# A Nanobody Against Cellular Retinoic Acid-Binding Protein 1

The surface this nanobody covers on cellular retinoic acid-binding protein 1 consists of a short helix with exposed nonpolar side chains, the loop leading into it, and two neighbouring turns.

Target sequence: MVEAFVGTWNLKQSDNFDEYMKELGVGFATRKVGNMTKPTTIISVDGDKVTLKTQSSFKSTEMNFKLGEEFDEVTADDRKVKSIVTIEDGKMIHKQKWDDKETTLMREVDGNKLLLTLTIGTITSKRHYEKAE

Starting nanobody: QLQLVESGGGLVQAGGSLRLSCTASGSTEWQGWFRQGPGKEREFVAYIITSSGSTSYADSVKGRFTISRDNAKNTLYLQMNSLKSEDTAVYYCAADAVYSPIGFDVWGKGTRVTVSS

Predicted complex (target, then binder):
Amino acid sequence: MVEAFVGTWNLKQSDNFDEYMKELGVGFATRKVGNMTKPTTIISVDGDKVTLKTQSSFKSTEMNFKLGEEFDEVTADDRKVKSIVTIEDGKMIHKQKWDDKETTLMREVDGNKLLLTLTIGTITSKRHYEKAE
Amino acid sequence: QLQLVESGGGLVQAGGSLRLSCTASGSTEWQGWFRQGPGKEREFVAYIITSSGSTSYADSVKGRFTISRDNAKNTLYLQMNSLKSEDTAVYYCAADAVYSPIGFDVWGKGTRVTVSS
Repeated sequence: MVEAFVGTWNLKQSDNFDEYMKELGVGFATRKVGNMTKPTTIISVDGDKVTLKTQSSFKSTEMNFKLGEEFDEVTADDRKVKSIVTIEDGKMIHKQKWDDKETTLMREVDGNKLLLTLTIGTITSKRHYEKAE
Repeated sequence: QLQLVESGGGLVQAGGSLRLSCTASGSTEWQGWFRQGPGKEREFVAYIITSSGSTSYADSVKGRFTISRDNAKNTLYLQMNSLKSEDTAVYYCAADAVYSPIGFDVWGKGTRVTVSS
């Protein structure tokens, strides 16, 4: 299940990401830099521990978690959130909660493609990754 | 509190050159230039990552504009060459401060550049 997500994934296309960041409260200048950034996401598993890294020339983050267990996360945009990651119907569902707000980061794998769907309120952003060679 | 002060704007003929400066009062994670032309939305021009020196440019200015820093003076520069009338704008320095929450942009007041034909 989680093994399908293991690998190195490069961002290739991003839809509506500016609107998602705006809803998070990210400032205009930082959104422009963020929209130009094409990060790499590296997912690995060791036993029941999952590591998810997102790396770019601008900012890098790392999460270490177990599926179904809530953890503390500091996001790239510096929110301090409570997060939980589960796998539901073959999709990796990452929920972040802070200040009575919630956002969902859903990952789906189809062959060499990974689709990240970001949802906050009525705003949806889709970010398309491909597996590194 | 981080403050940004631009200078170097002015009137210049098409094909000419101008150098903008932006002095920061404190440490930054990145600095960049944005511009707003008459009746237009504010748009990205260039940025530089303070720690690595990595740069990026808007397509409309690639090959004509160069962003750089003088770390000793804590000053950001924008060298603008081969200026066109469409480069006429108020140019703003922007940054995100070290140890600040990401998402709080800091802006200068802007410096006006007018390119006449």

All structures and binding outcomes here are computed predictions, with no measurements behind them. Residues are numbered sequentially along each chain, not by an antibody scheme, and CDR1 to CDR3 are the nanobody's variable loops. Each mutant carries one change to the binder and is compared with the template, the best design so far.

## CDR3 and CDR1 around the start of the helix

What does F104K, an aromatic ring exchanged for a positive charge in CDR3, do?

Prediction: The mutant outperforms the starting design in silico and becomes the template. Neither Phe104 nor Lys104 holds a steady contact with the target at this stage, so the contacts do not explain the gain.

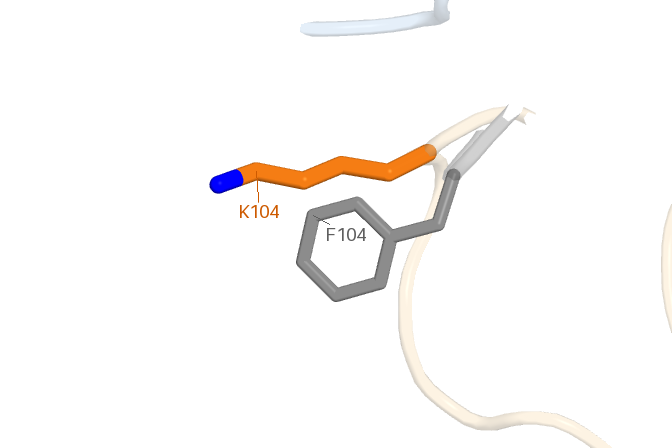
F104K, with the old side chain gray and the new one orange; target residues, blue in close-ups, are too distant to appear here. Only one of the repeated predictions is pictured each time, with dashes for its possible hydrogen bonds; the text counts only contacts that most of the models share.

How does G103H, which gives the adjacent glycine a side chain, fare?

Prediction: Modelled affinity stays about level, and the template keeps Gly103. Both residues form a backbone-to-backbone hydrogen bond with target Gly27, which needs no side chain. Histidine also rests against target Gly25, to no evident benefit.

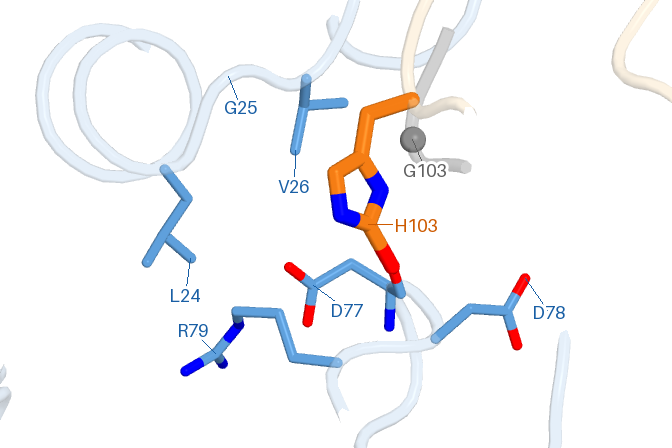
G103H with target Leu24, Gly25, Val26, Asp77, Asp78 and Arg79.

What follows from Q31M, a polar-to-nonpolar change in CDR1?

Prediction: By the model, the mutant is about as likely to bind, so Gln31 stays. Neither side chain engages the target consistently. Next door, binder Trp30 loses its contact with target Thr30, apparently at little cost.

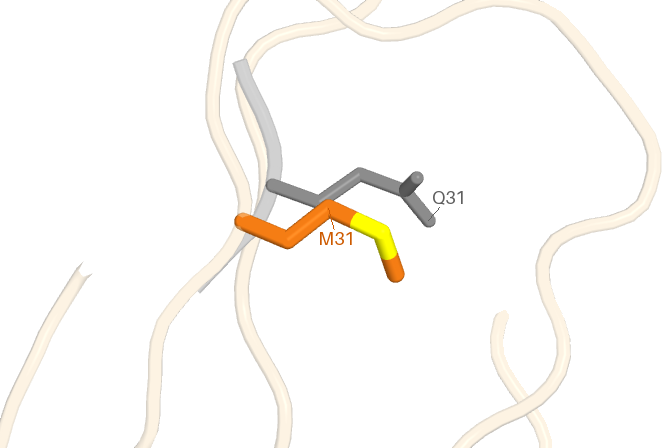
Q31M, with no target residue near enough to draw.

What happens when D105M replaces a CDR3 carboxylate with methionine?

Prediction: The modelled interaction gets far weaker, and Asp105 is kept. The aspartate sits against target Gly27 and Ala29 and hydrogen-bonds to the backbone of Phe28, Ala29 and Thr30, as well as to the Thr30 side chain. The first turn of a helix exposes backbone NH groups that a carboxylate is well suited to cap. Methionine cannot do this, which probably explains why the mutant has no reliable placement on the target.

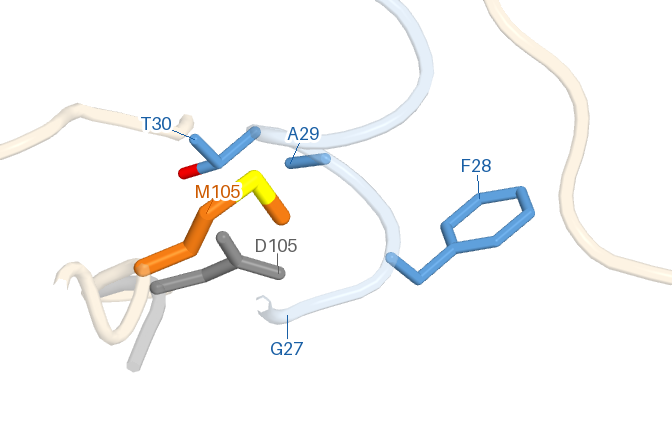
D105M laid onto the template's pose, with target Gly27, Phe28, Ala29 and Thr30.

## Serines at the rim

How does the longer polar side chain of S52Q affect CDR2?

Prediction: The mutant performs much like the template in silico and is set aside. Binder Ser52 only grazes target Ser57, whereas glutamine settles against it. A closer fit to this small polar residue seems to be worth little.

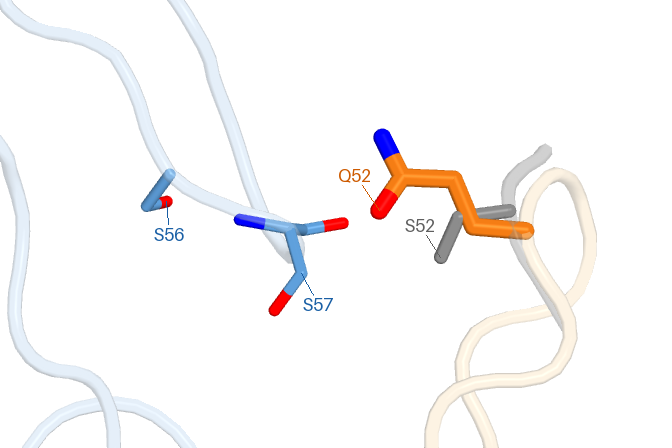
S52Q beside target Ser56 and Ser57.

What does S100D, a new negative charge in CDR3, bring?

Prediction: Computed affinity is essentially unchanged, and Ser100 remains. The serine has a marginal contact with target Asp78, and the aspartate has no lasting contact at all. The two acids may avoid each other, but there is little here to lose.

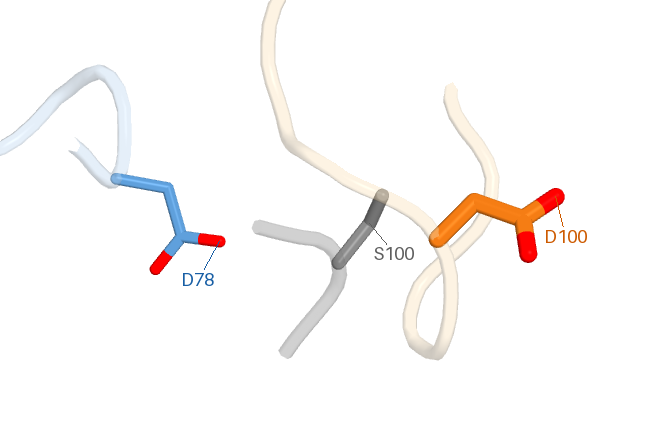
S100D near target Asp78.

What if S56A removes a hydroxyl at the far end of CDR2?

Prediction: The modelled interaction is about as strong as before, so the change is not carried forward. Binder Ser56 brushes target Met36, and alanine makes fuller contact. A methyl group suits methionine, though the added surface is presumably too small to matter.

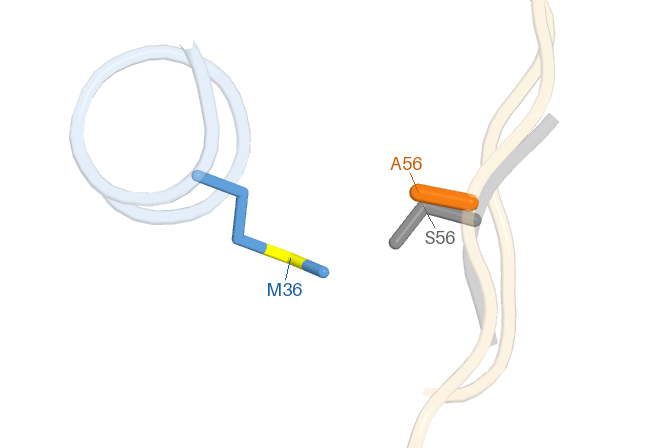
S56A next to target Met36.

## The helix face and its neighbouring turns

How does W30F, a smaller aromatic ring in CDR1, compare?

Prediction: The change is predicted to strengthen binding, and Phe30 joins Lys104 in the template. Both rings lie against target Ala29, Thr30, Val33 and Phe58, a largely nonpolar patch between the helix and a turn. Since the partners are the same, phenylalanine may simply fit the space more comfortably. Binder Ser56 also gains contact with target Met36, suggesting a small shift in how the nanobody sits.

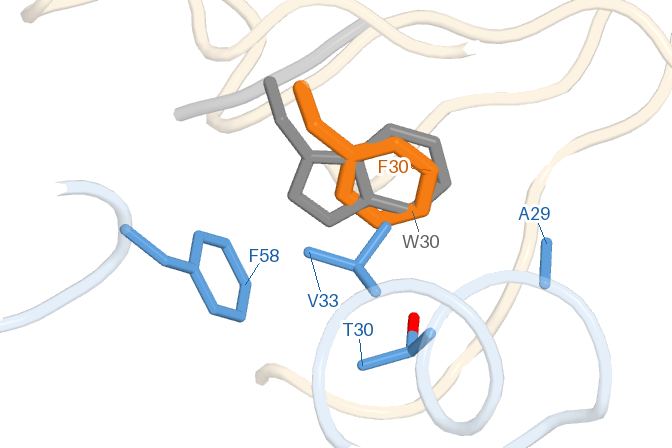
W30F among target Ala29, Thr30, Val33 and Phe58.

What comes of I102G, which removes a branched side chain from CDR3?

Prediction: Expected affinity hardly moves, and the template is unchanged. Ile102 leans on target Lys59, Asp77 and Asp78, while glycine instead makes a backbone-to-backbone hydrogen bond with Asp77. Binder Ser56 loses its contact with target Met36. The gain and the losses may roughly cancel.

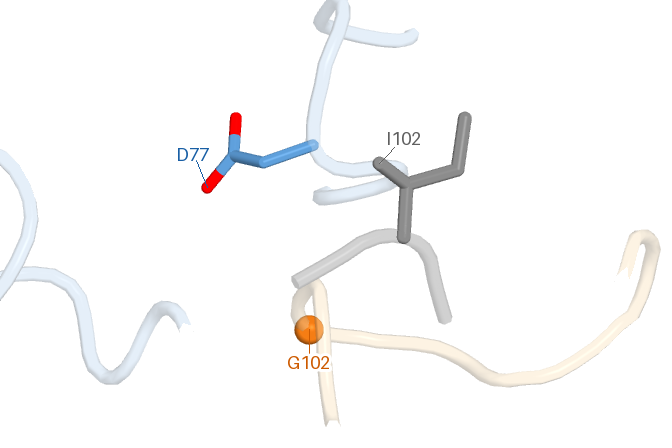
I102G with target Asp77, the old binder laid onto the new pose.

What is the effect of I49K, isoleucine to lysine in CDR2?

Prediction: The mutant is far less likely to bind, by the model, and Ile49 stays. Isoleucine nestles against target Ser57 and Phe58, whereas the lysine mutant cannot be positioned with confidence. A likely reason is that covering an aromatic ring suits a hydrocarbon side chain, while lysine would have to shed water from its charged tip.

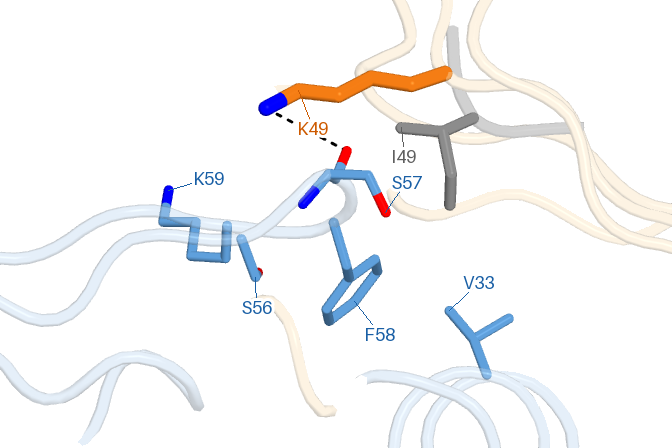
I49K with target Val33, Ser56, Ser57, Phe58 and Lys59.

How does S51Q, a longer side chain further along CDR2, turn out?

Prediction: Mutant and template are about even in silico, so Ser51 is retained. Its faint contact with target Ser57 disappears with glutamine. Elsewhere, binder Glu29 comes close to the like-charged target Asp78, and binder Ser56 parts from target Met36, without a clear net penalty.

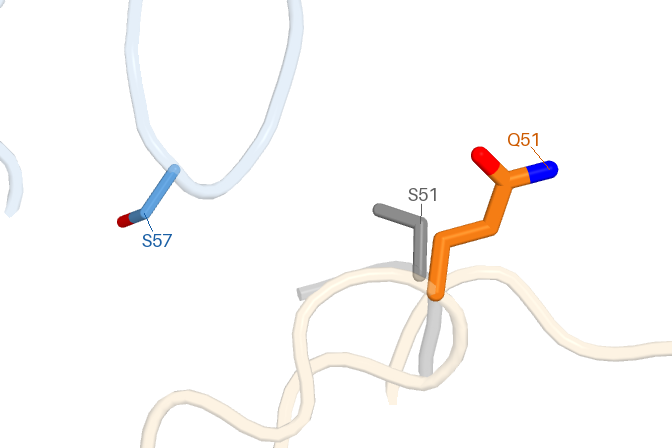
S51Q near target Ser57.

## Along the helix, from its first turn to its far end

What happens with D105L, which puts a similarly branched but nonpolar side chain in place of aspartate?

Prediction: Modelled affinity decreases sharply, and the template keeps Asp105. The mutant finds no dependable binding position. Leucine cannot reproduce the hydrogen bonds to target Phe28, Ala29 and Thr30. Together with D105M, this suggests that nonpolar bulk, flexible or branched, cannot substitute for capping the helix.

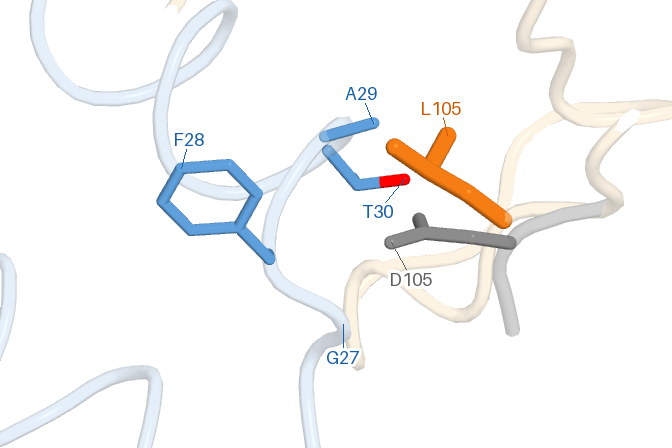
D105L laid onto the template's pose, with target Gly27, Phe28, Ala29 and Thr30.

And what does D96L, the same exchange near the start of CDR3, do?

Prediction: The modelled interaction gets stronger, and Leu96 enters the template. Asp96 only skims target Thr30, and leucine lightly touches both Thr30 and Phe58. Such slight contacts explain the gain only in part. Unlike Asp105, this aspartate makes no hydrogen bond to the target, so replacing it may spare the cost of holding an unpaired charge beside a nonpolar patch.

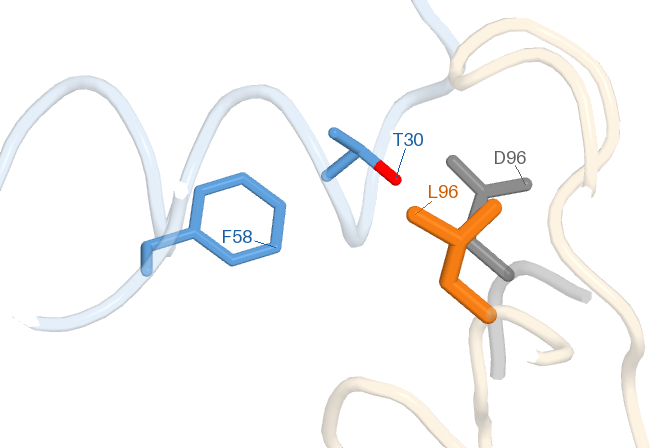
D96L with target Thr30 and Phe58.

How does Y47M, a flexible chain in place of a ring at the base of CDR2, fare?

Prediction: The mutant underperforms in silico, so Tyr47 remains. Tyrosine spans target Val33 and Met36 on the helix, but methionine reaches only Val33. The broad, rigid ring probably covers this surface more completely.

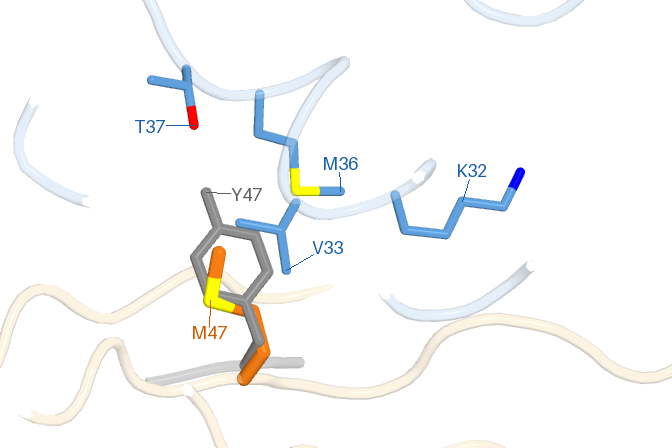
Y47M facing target Lys32, Val33, Met36 and Thr37.

## CDR3 and CDR2 against the turns and the helix

What does I102G do in a template that now carries Leu96?

Prediction: Computed affinity increases, and Gly102 is carried forward. Here Ile102 contacts target Val26, Thr30 and Asp77, and glycine again trades side-chain contacts for a backbone hydrogen bond with Asp77. This time its binder neighbours gain too: Tyr99 lies against target Asp78, Ser100 forms a backbone hydrogen bond to that residue, and Gly103 forms one to target Thr30.

Glycine's small size and flexibility plausibly let the loop settle closer. The two templates that receive I102G differ only by D96L, so its benefit appears to depend on position 96.

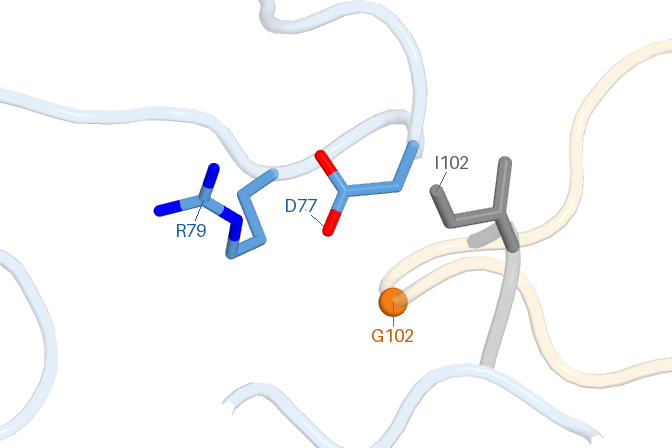
I102G with target Asp77 and Arg79, the old binder laid onto the new pose.

What results from S54T, an extra methyl group in CDR2?

Prediction: The change is predicted to leave binding much as it is, and Ser54 stays. Threonine turns a glancing contact with target Ser57 into a closer one. As with S52Q, reaching this serine brings no clear advantage.

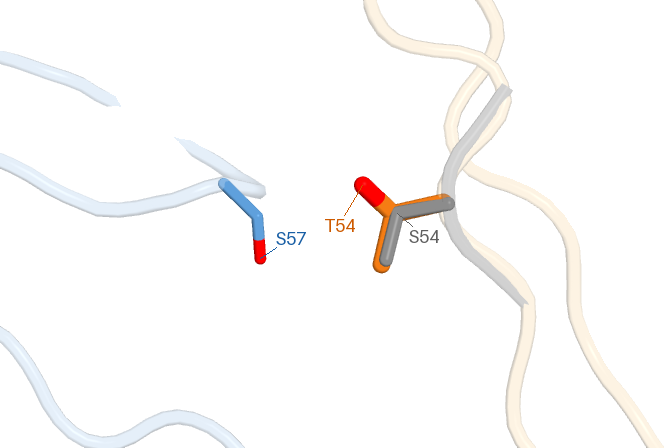
S54T beside target Ser57.

What if Y47E places an acid at the base of CDR2?

Prediction: The change is predicted to weaken binding greatly, and Tyr47 is kept. Glutamate still touches target Val33 but loses Met36, and binder Tyr99 loses its contact with target Asp78. Methionine at position 47 also gives up Met36 at a smaller cost, so the extra penalty may come from setting a charge against the nonpolar helix face.

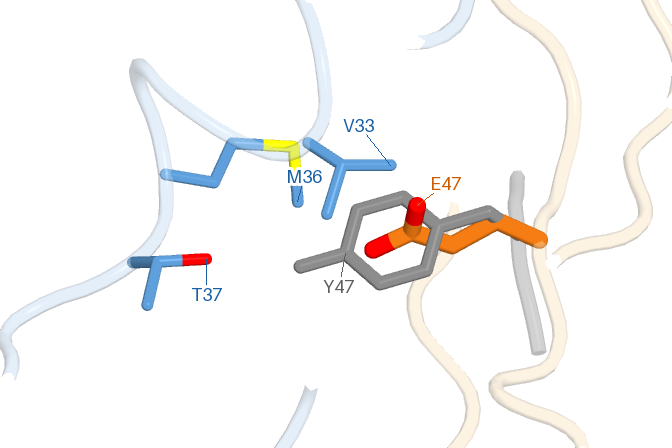
Y47E facing target Val33, Met36 and Thr37.

## The whole interface

The best design overall combines W30F, D96L, I102G and F104K. It far outperforms the starting nanobody in silico, and its interface is predicted with confidence.

Final nanobody: QLQLVESGGGLVQAGGSLRLSCTASGSTEFQGWFRQGPGKEREFVAYIITSSGSTSYADSVKGRFTISRDNAKNTLYLQMNSLKSEDTAVYYCAALAVYSPGGKDVWGKGTRVTVSS

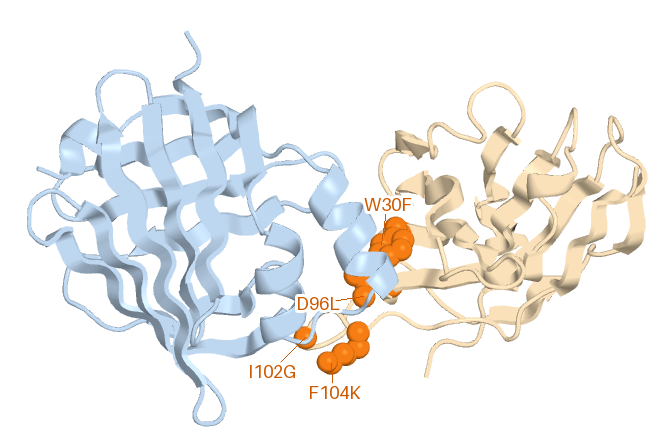
The final complex, with the target pale blue, the binder pale orange and the side chains that differ from the start as orange spheres.

The predictions favor a binder that caps the start of the target helix and covers its nonpolar face. Binder Asp105 supplies the cap, hydrogen-bonding to target Phe28, Ala29 and Thr30. Aromatic residues supply much of the cover: binder Phe30 bridges the helix and target Phe58, and binder Tyr47 spans target Val33 and Met36. Binder Phe34, Phe44 and Trp107 also line the helix, although no mutant tests them. Beside target Phe58, the favored side chains are aliphatic, as in binder Ile49 and Leu96.

At the target's Asp77 and Asp78 turn, the model prefers backbone hydrogen bonds from CDR3, with glycine at binder position 102 once Leu96 is present. It also prefers lysine to phenylalanine at binder position 104, which in the final complex hydrogen-bonds to the backbone of target Gly25.

The predictions argue against nonpolar replacements for binder Asp105, against losing the ring at position 47, and against charges such as Glu47 or Lys49 on the nonpolar surface. Extra contact with target Ser57 at the rim is tolerated but is expected to add little.